The binder covers a compact, mixed surface on its target, a phage-related protein from Bartonella (the chain used here may be only one domain of it). At the centre is a short polar loop carrying both acidic and basic side chains. Helices flank it, offering small nonpolar residues next to charged ones, and on another side lie strands with a greasier, partly basic face. The binder is an antibody Fv, so two chains, VH and VL, share this ground. Every structure and every outcome below is a model prediction, not a measurement, and experiments could disagree.

Residues are numbered sequentially along each chain as shown, not in an antibody scheme.

Target: MKADMDKIIREEARLIILKGLACERSETLSSAMIERLLYSYGIRRDGDFVRNELAWMEDQGAVTLKCMGSVLIAALTERGARHLDRSFSIEGIKRPKRSSIKDEVKDAQGRSWTVNSD

Starting binder: VH: EVKLLESGGGLVKPGGSLKLSCTASGISVSVIWMSWVRQIPEKRLEWVASISYQGNIRYPDSVAGRFTISRDNVRNILYLQMSSLRSEDTALYYCARGGPLDYWGQGTLVTVSS VL: DIVMTQAAFSNPVTLGTSASISCRSTKSLLNSNGLTSLYWYLQKPGQSPQLLIYQAPFRASGVPNRFSSSGSGTDFTLRISRVEAEDVGVYYCAQDSQTSSTFGGGTKLEIK

Backbone model:
Amino acid sequence: MKADMDKIIREEARLIILKGLACERSETLSSAMIERLLYSYGIRRDGDFVRNELAWMEDQGAVTLKCMGSVLIAALTERGARHLDRSFSIEGIKRPKRSSIKDEVKDAQGRSWTVNSD
Amino acid sequence: EVKLLESGGGLVKPGGSLKLSCTASGISVSVIWMSWVRQIPEKRLEWVASISYQGNIRYPDSVAGRFTISRDNVRNILYLQMSSLRSEDTALYYCARGGPLDYWGQGTLVTVSS
Amino acid sequence: DIVMTQAAFSNPVTLGTSASISCRSTKSLLNSNGLTSLYWYLQKPGQSPQLLIYQAPFRASGVPNRFSSSGSGTDFTLRISRVEAEDVGVYYCAQDSQTSSTFGGGTKLEIK
């Protein structure tokens, strides 16, 4: 039961991270900003959780990572972007809604906007 | 391999209209930021339009109200509809992908001259 | 809007030595997320611009480490160690805020 919920939380967090990266004009976020992003979705996990999820996502090719001191800088890849448009599926990341369905996405400051996919 | 190919440039009189196209392959235009950037010959680069994954659209004041960025996600084409063209709009128009603009097309030339 | 300023020409350099290209912005480029929204592009003769540095100081994929960016706030430098003939072209700095993107006027790299 607890292990199943933890898997669900990780899969959800990974999708939220991809959506957050895609919303940024730079397509990058720091691990500190990702922690805040996850908090705004009710996923209240620490920096170690974020680092572990980013490492896993890099292993899957969904993001690239660079280090700046103790902070990771995550960037969206083409493979991660294709998971978002459903042209490719990354096992272990929650499947996004179909592109014609609006999603609410929050930025790292918790501000909401609507995602339109044509 | 990501490729971007612009088309639709040409000679047009002031006040006229043109629609530029950018055909993309290797990635979907619907899942990343896409931009139009123009270059005055021999001179500076100027950003003229962007559209995000979310469909958020941005323009500088110099073209706001005259240019419209759009996309066809099925055909994987980015568009720039230009109207009320002026001589200062004469430039080589590039489409570029991503927030960092890490892929650029070769450009299509727009000349606005009477 | 944020104005980006570059000199039109660099000091001429000898092949194999270092070059520096300066860029200044009218406002700080340090974002609330702790990243600096500064970008460097190279346009080689007859080619489209290519990305060298994104969210300074990070190098774009495939860019050799002899290219580096330094500086903070409003003053930035692109350094090219061991300049090669293929490095000839115009170097643009750019900023990319949530509302706009602006480019410097470009600095032409000159080789003696």

In the starting model, the central loop is target residues Glu24 to Glu27. VH Trp33 packs on target Glu24 and Arg25 and hydrogen-bonds to the backbone of Glu24. VH Val31 sits against the helix at target Ala81 and Asp85. On the strand side, VL Phe58 packs on target Lys66, Met68 and Ile73, joined by VL Leu35 at Ile73. VL Gln55 hydrogen-bonds to target Ser26, and VL Asp96 forms a salt bridge with target Arg25.

Each trial below is compared with the incumbent, the best design so far.

### Trial 1: VL Asp96Leu

This mutation in CDR-L3 replaces an acidic side chain facing target Arg25 with a nonpolar one. The new design scores above the starting one, so it becomes the incumbent and Leu96 is carried forward. That is surprising on paper: Asp96 had packing and a salt bridge with Arg25, while Leu96 only grazes it. VH Trp47 and VH Ser50 also lose their contacts with Arg25. In return, the backbone of VH Gly99 now hydrogen-bonds to target Arg25 and Glu27, and the VL Gln98 side chain reaches the backbone of Arg25. The rearranged loop contacts may compensate for the lost charge pair, but the contacts alone don't prove it.

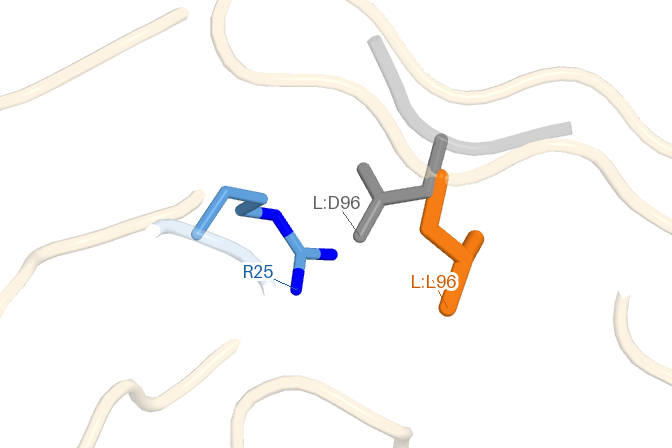
Close-up of VL Asp96Leu near target Arg25, with the old side chain in gray, the new one in orange and the target residue in blue. Throughout, dashed lines are the polar contacts of just the one model drawn; only those that persist from model to model count as bonds in the text.

### Trial 2: VH Gly98His

Gly98 lies in CDR-H3, lightly touching target Arg25 and Glu27. The mutation puts an imidazole ring where there was no side chain at all. It is expected to reduce affinity severely, and the incumbent stays. The model no longer settles on a reliable placement for the binder, so there are no new contacts to interpret. A likely reason is size: a ring may simply not fit this close to the loop.

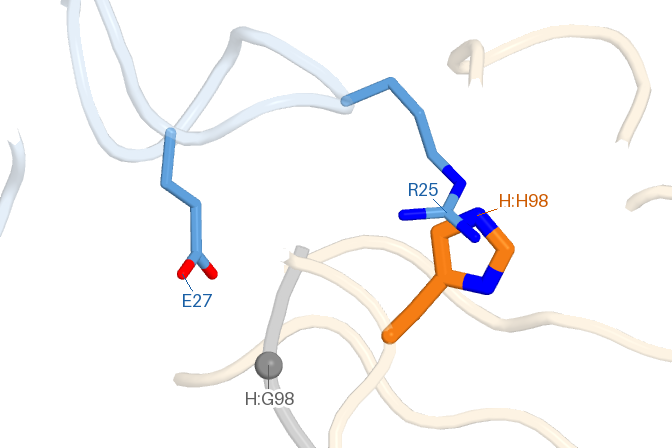
Close-up of VH Gly98His, laid onto the earlier design's pose, with target Arg25 and Glu27.

### Trial 3: VH Ser30Gly

Here a small polar side chain in CDR-H1, at the edge of the helix near target Asp85, is removed. The predicted effect is neutral, and the incumbent keeps Ser30. The serine made only a marginal contact with Asp85, and the glycine makes no lasting one. There was probably little to lose.

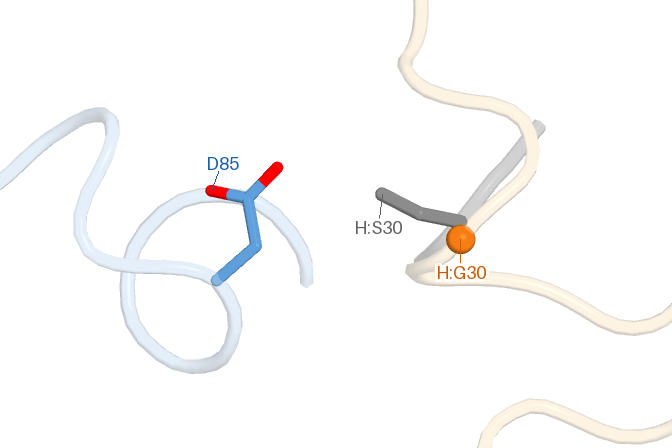
Close-up of VH Ser30Gly beside target Asp85.

### Trial 4: VL Leu96Lys

This trial returns to the CDR-L3 position of trial 1, now swapping the leucine for a basic side chain. Predicted affinity falls, and Leu96 stays in the incumbent. Leu96 sat lightly against target Arg25; with Lys96, the modelled pose is no longer dependable. Placing one positive charge near another is a plausible cause.

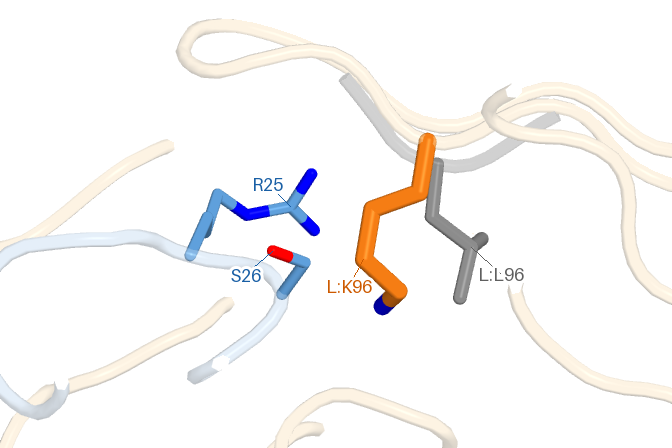
Close-up of VL Leu96Lys with target Arg25 and Ser26.

### Trial 5: VH Gly99Ser

Gly99 is next to Gly98 in CDR-H3, and the mutation adds just a small hydroxyl-bearing side chain. The variant scores below the incumbent, which is unchanged. In the incumbent, Gly99's backbone hydrogen-bonds to target Arg25 and Glu27; the serine variant has no trustworthy pose in which to look for those bonds. Even a small side chain may crowd this spot.

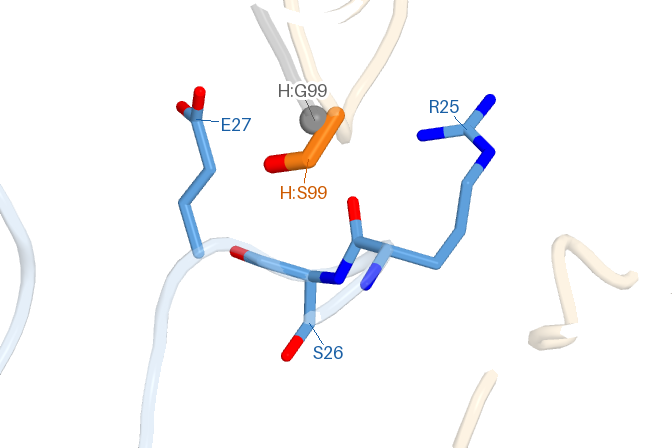
Close-up of VH Gly99Ser with target Arg25, Ser26 and Glu27.

### Trial 6: VL Ser97Lys

One residue along from VL Leu96, a small polar side chain becomes a long, basic one. Scores are level with the incumbent, so Ser97 remains. Both side chains only skim target Arg25, while elsewhere VH Ser30 picks up a hydrogen bond to target Asp85. Lysine was unfavourable at position 96 but is tolerated here, perhaps because a flexible chain can point its charge away from Arg25.

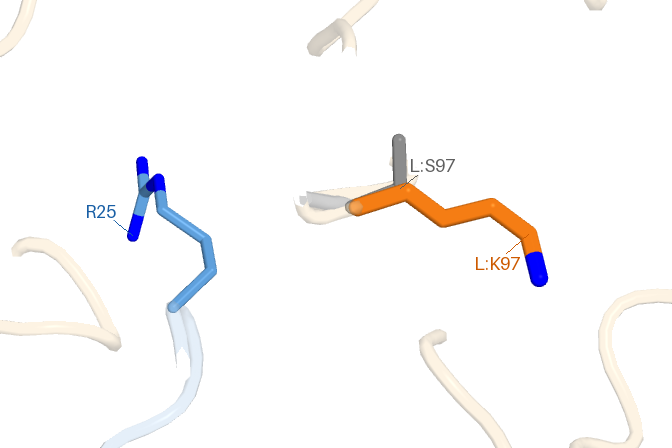
Close-up of VL Ser97Lys near target Arg25.

### Trial 7: VH Pro100Gln and VL Tyr54Trp

Two mutations arrive together: a polar side chain replaces proline in CDR-H3, and a larger aromatic replaces tyrosine at a VL framework position near the strands. Together they are expected to leave affinity about where it was, and neither is kept. Gln100 gains a hydrogen bond to the backbone of target Ser26, where Pro100 had only light touches on Arg25, Ser26 and Glu27. Trp54 packs on target Lys66, which Tyr54 merely brushed. Added contacts therefore bring no predicted gain, and the pair can't tell us whether one change offsets the other.

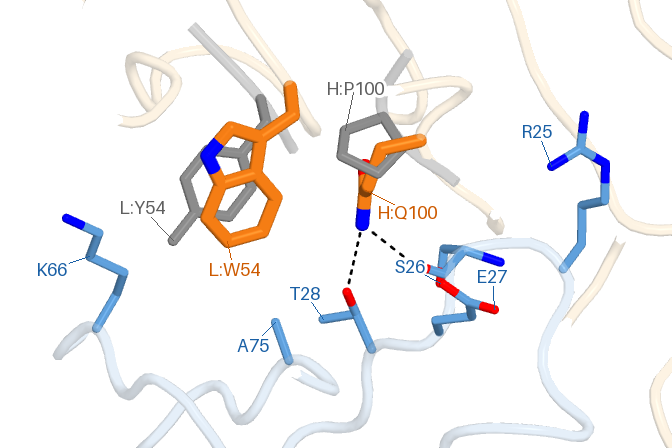
Close-up of VL Tyr54Trp and VH Pro100Gln with target Arg25, Ser26, Glu27, Thr28, Lys66 and Ala75.

### Trial 8: VH Gln54Glu and VH Ile57Leu

Both mutations are in CDR-H2. The first turns a neutral polar side chain acidic; the second exchanges one nonpolar side chain for another of similar size. The predicted effect is positive, and both are carried forward in a new incumbent. Gln54 packed on target Cys23 and Val115, whereas Glu54 keeps only Cys23. Leu57 packs on target Lys106, where Ile57 had no steady contact.

The pose also shifts. VH Val31 gains packing on target Leu84, VH Tyr53 on Cys23, and VH Asn73 a hydrogen bond to Asp103, while VH Trp33 gives up its contacts with Glu27. With two mutations and a moved pose, the credit can't be assigned to either one.

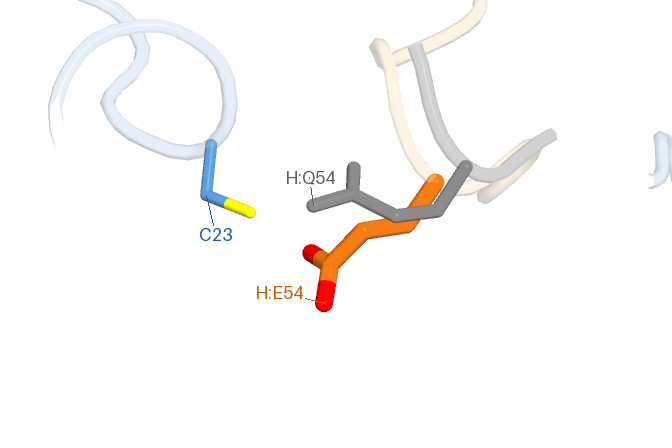
Close-up of VH Gln54Glu near target Cys23, with the old binder laid onto the new pose.

### Trial 9: VH Val31Leu

Val31, in CDR-H1, faces the helix that carries target Ala81, Leu84 and Asp85. The mutation lengthens a nonpolar side chain. Predicted affinity rises, and Leu31 joins the incumbent. The listed contacts would not have suggested it: valine packed on all three helix residues, leucine on Asp85 alone. Leucine's larger nonpolar surface may suit this partly greasy patch, but the contacts leave the gain unexplained.

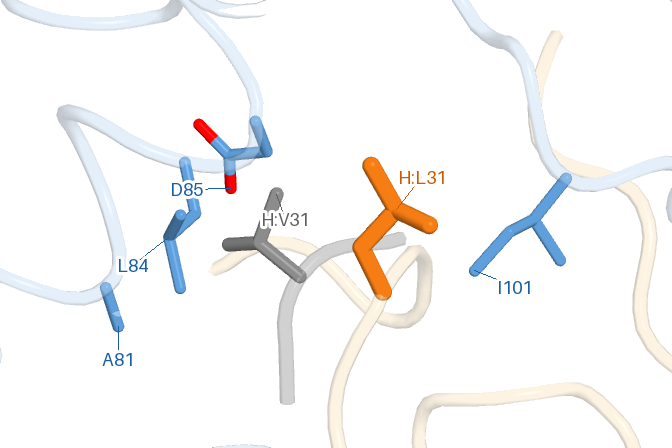
Close-up of VH Val31Leu with target Ala81, Leu84, Asp85 and Ile101.

### Trial 10: VL Asn33Asp

In CDR-L1, a neutral amide that packs on target Met33 becomes a carboxylate of nearly the same size. The variant scores below the incumbent, which keeps Asn33. Asp33 only grazes target Met33 and Met68. Since size hardly changes, the added negative charge beside nonpolar methionines is the likelier problem.

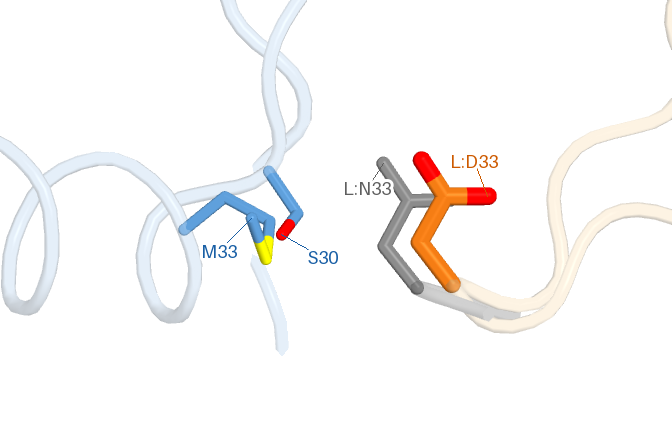
Close-up of VL Asn33Asp with target Ser30 and Met33.

### Trial 11: VH Asp102Pro

Asp102 is at the far end of CDR-H3 and has no steady contact with the target. The mutation replaces an acidic side chain with a compact, nonpolar one. It is expected to enhance affinity, and Pro102 is carried forward. Proline doesn't touch the target either. The pose shifts, and the one listed change is a loss, VL Gln98's packing on target Arg25. Any benefit is presumably indirect, and the contacts don't show how it arises.

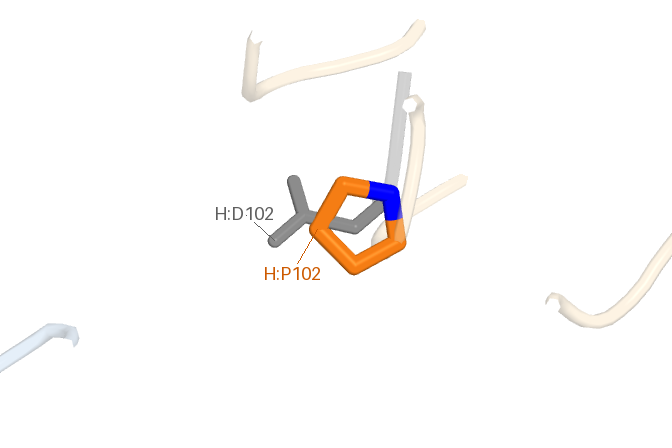
Close-up of VH Asp102Pro, with no target residue close enough to be drawn.

### Trial 12: VL Asn33Asp and VL Gln98Asn

The CDR-L1 mutation from trial 10 returns, this time with a shortened amide in CDR-L3. Predicted affinity barely moves, so the incumbent keeps both original residues. Asp33 again only skims target Met33 and Met68, but in this incumbent Asn33 has just a slight contact with Met33 to begin with. Gln98 hydrogen-bonds to the backbone of target Cys23 and Arg25 and packs on Glu24; the shorter Asn98 keeps only the bond to Arg25's backbone. Asp33's earlier penalty doesn't reappear, and whether the new background or Asn98 is responsible remains open.

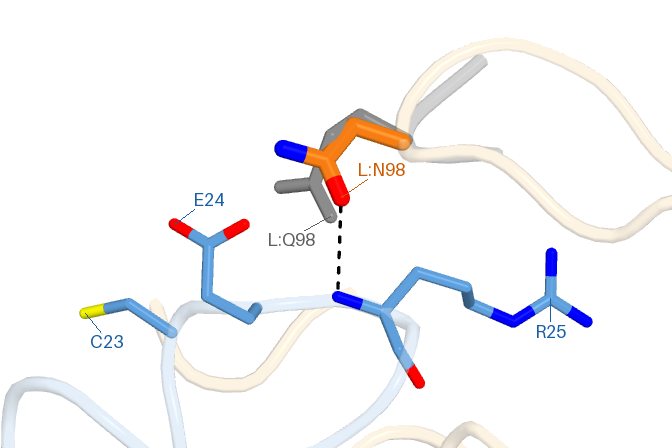
Close-up of VL Gln98Asn with target Cys23, Glu24 and Arg25.

### Trial 13: VH Trp33Lys

Trp33, in CDR-H1, lies over the central loop. The mutation trades its broad aromatic ring for a slim, basic chain. The variant scores far below the incumbent, which is retained. Trp33 packs on target Glu24 and Arg25 and hydrogen-bonds to the backbone of Ala22 and Glu24. With lysine, the model finds no convincing pose. Losing the large aromatic surface probably matters most.

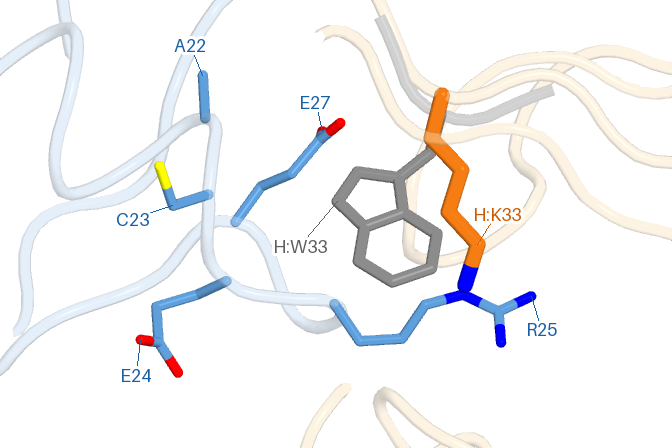
Close-up of VH Trp33Lys, laid onto the earlier design's pose, with target Ala22, Cys23, Glu24, Arg25 and Glu27.

### Trial 14: VH Trp33Glu

The same position now receives an acidic side chain, opposite in charge to target Arg25. The predicted effect is strongly negative, and Trp33 stays. Glu33 does pack on Arg25 and form a salt bridge with it, but the tryptophan's hydrogen bonds to the backbone of target Ala22 and Glu24 are gone. The pose shifts too: VH Ile32 now packs on Ala81, and VL Gln98 trades Glu24 for Arg25. One charge pair apparently can't replace what the aromatic ring provides.

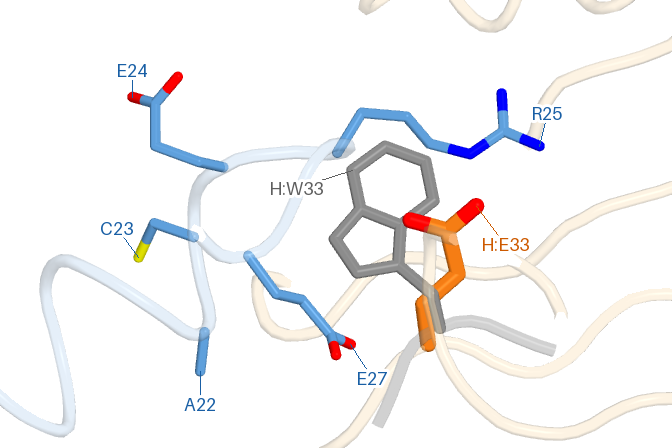
Close-up of VH Trp33Glu with target Ala22, Cys23, Glu24, Arg25 and Glu27.

### Trial 15: VH Gly26Glu

Gly26 opens CDR-H1, and its backbone hydrogen-bonds to target Arg82. The mutation adds a long acidic side chain near that basic residue. Affinity is predicted to hold steady, and the incumbent keeps Gly26. The backbone bond to Arg82 survives a shift in pose, but the new carboxylate adds no listed contact, which fits the flat result.

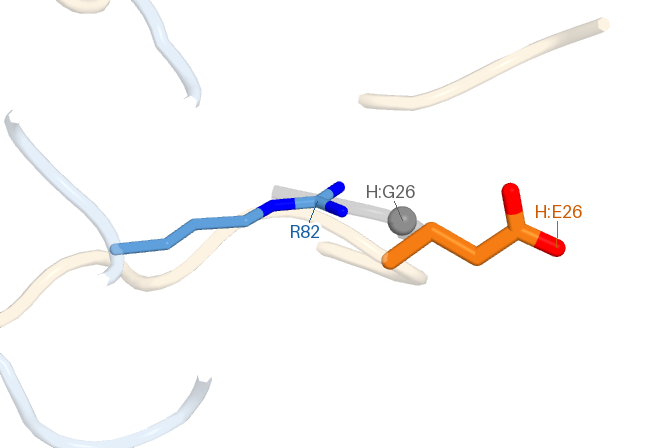
Close-up of VH Gly26Glu with target Arg82.

### Trial 16: VL Arg59Gln

Arg59, in CDR-L2, sits at the margin near target Lys66. The mutation removes its positive charge. The two designs score alike, and Arg59 stays. Both side chains barely reach Lys66. The pose shifts, and VH Leu31 gains packing on target Ile101. At such a slight contact, removing the charge seems to matter little.

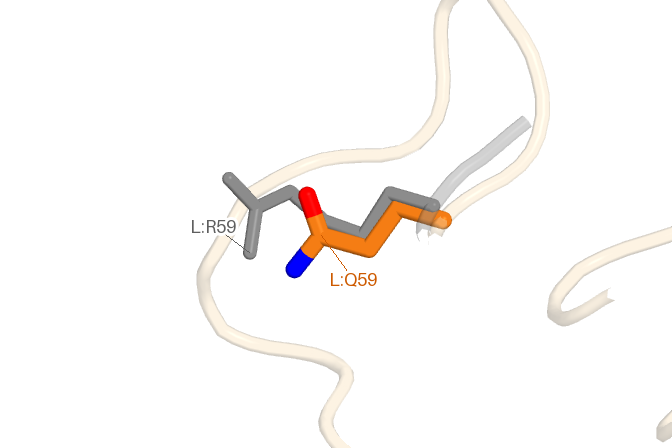
Close-up of VL Arg59Gln, with no target residue close enough to be drawn.

### The final design

The best design is the one set in trial 11. It carries VL Asp96Leu and VH Gln54Glu, Ile57Leu, Val31Leu and Asp102Pro, and it scores far above the start.

Final binder: VH: EVKLLESGGGLVKPGGSLKLSCTASGISVSLIWMSWVRQIPEKRLEWVASISYEGNLRYPDSVAGRFTISRDNVRNILYLQMSSLRSEDTALYYCARGGPLPYWGQGTLVTVSS VL: DIVMTQAAFSNPVTLGTSASISCRSTKSLLNSNGLTSLYWYLQKPGQSPQLLIYQAPFRASGVPNRFSSSGSGTDFTLRISRVEAEDVGVYYCAQLSQTSSTFGGGTKLEIK

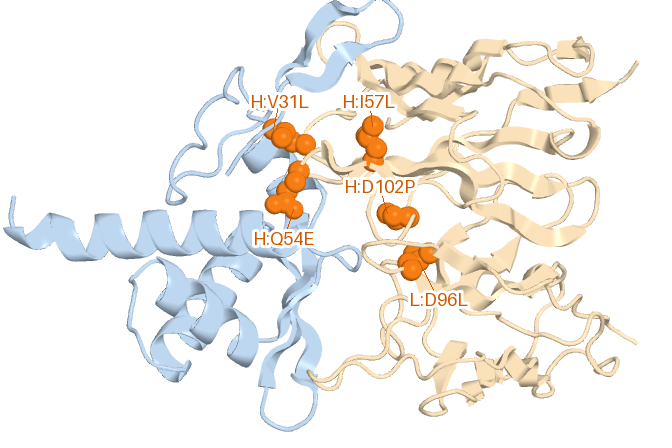
The whole final complex, target in pale blue and binder in pale orange, with side chains that differ from the start as orange spheres.

### What this target wants from a binder

The predictions favor a large aromatic at VH 33, over target Glu24 and Arg25. Both charged replacements fare far worse there, even the one that pairs with Arg25. In CDR-H3, they favor leaving VH Gly98 and Gly99 without side chains, though only one substitution was tried at each.

At VL 96, nonpolar leucine beats both aspartate and lysine, so an acid facing Arg25 isn't automatically the best choice, and a base looks worse. Next door, VL 97 tolerates either serine or lysine. At VH 31, facing the helix, leucine is preferred over valine.

Glu54 and Leu57 in VH are favored as a pair, with their separate shares unknown. Pro102 helps without touching the target, so residues behind the interface deserve attention too. At VL 33, asparagine is the safer choice, although aspartate's penalty vanished when it was retried alongside Asn98.

Other contacts in the final model went untested: VL Leu35 and Phe58 offer nonpolar surface to the strands, VL Gln55 hydrogen-bonds to target Ser26 and Thr28, and VH Arg97 forms a salt bridge with target Glu78. Keeping them is sensible, but no trial shows how much they matter.

Above all, avoid giving up the aromatic at VH 33, crowding the CDR-H3 glycines, or placing a positive charge at VL 96. And don't judge a mutation by its contact list alone: several predicted gains here came with fewer direct contacts at the mutated residue.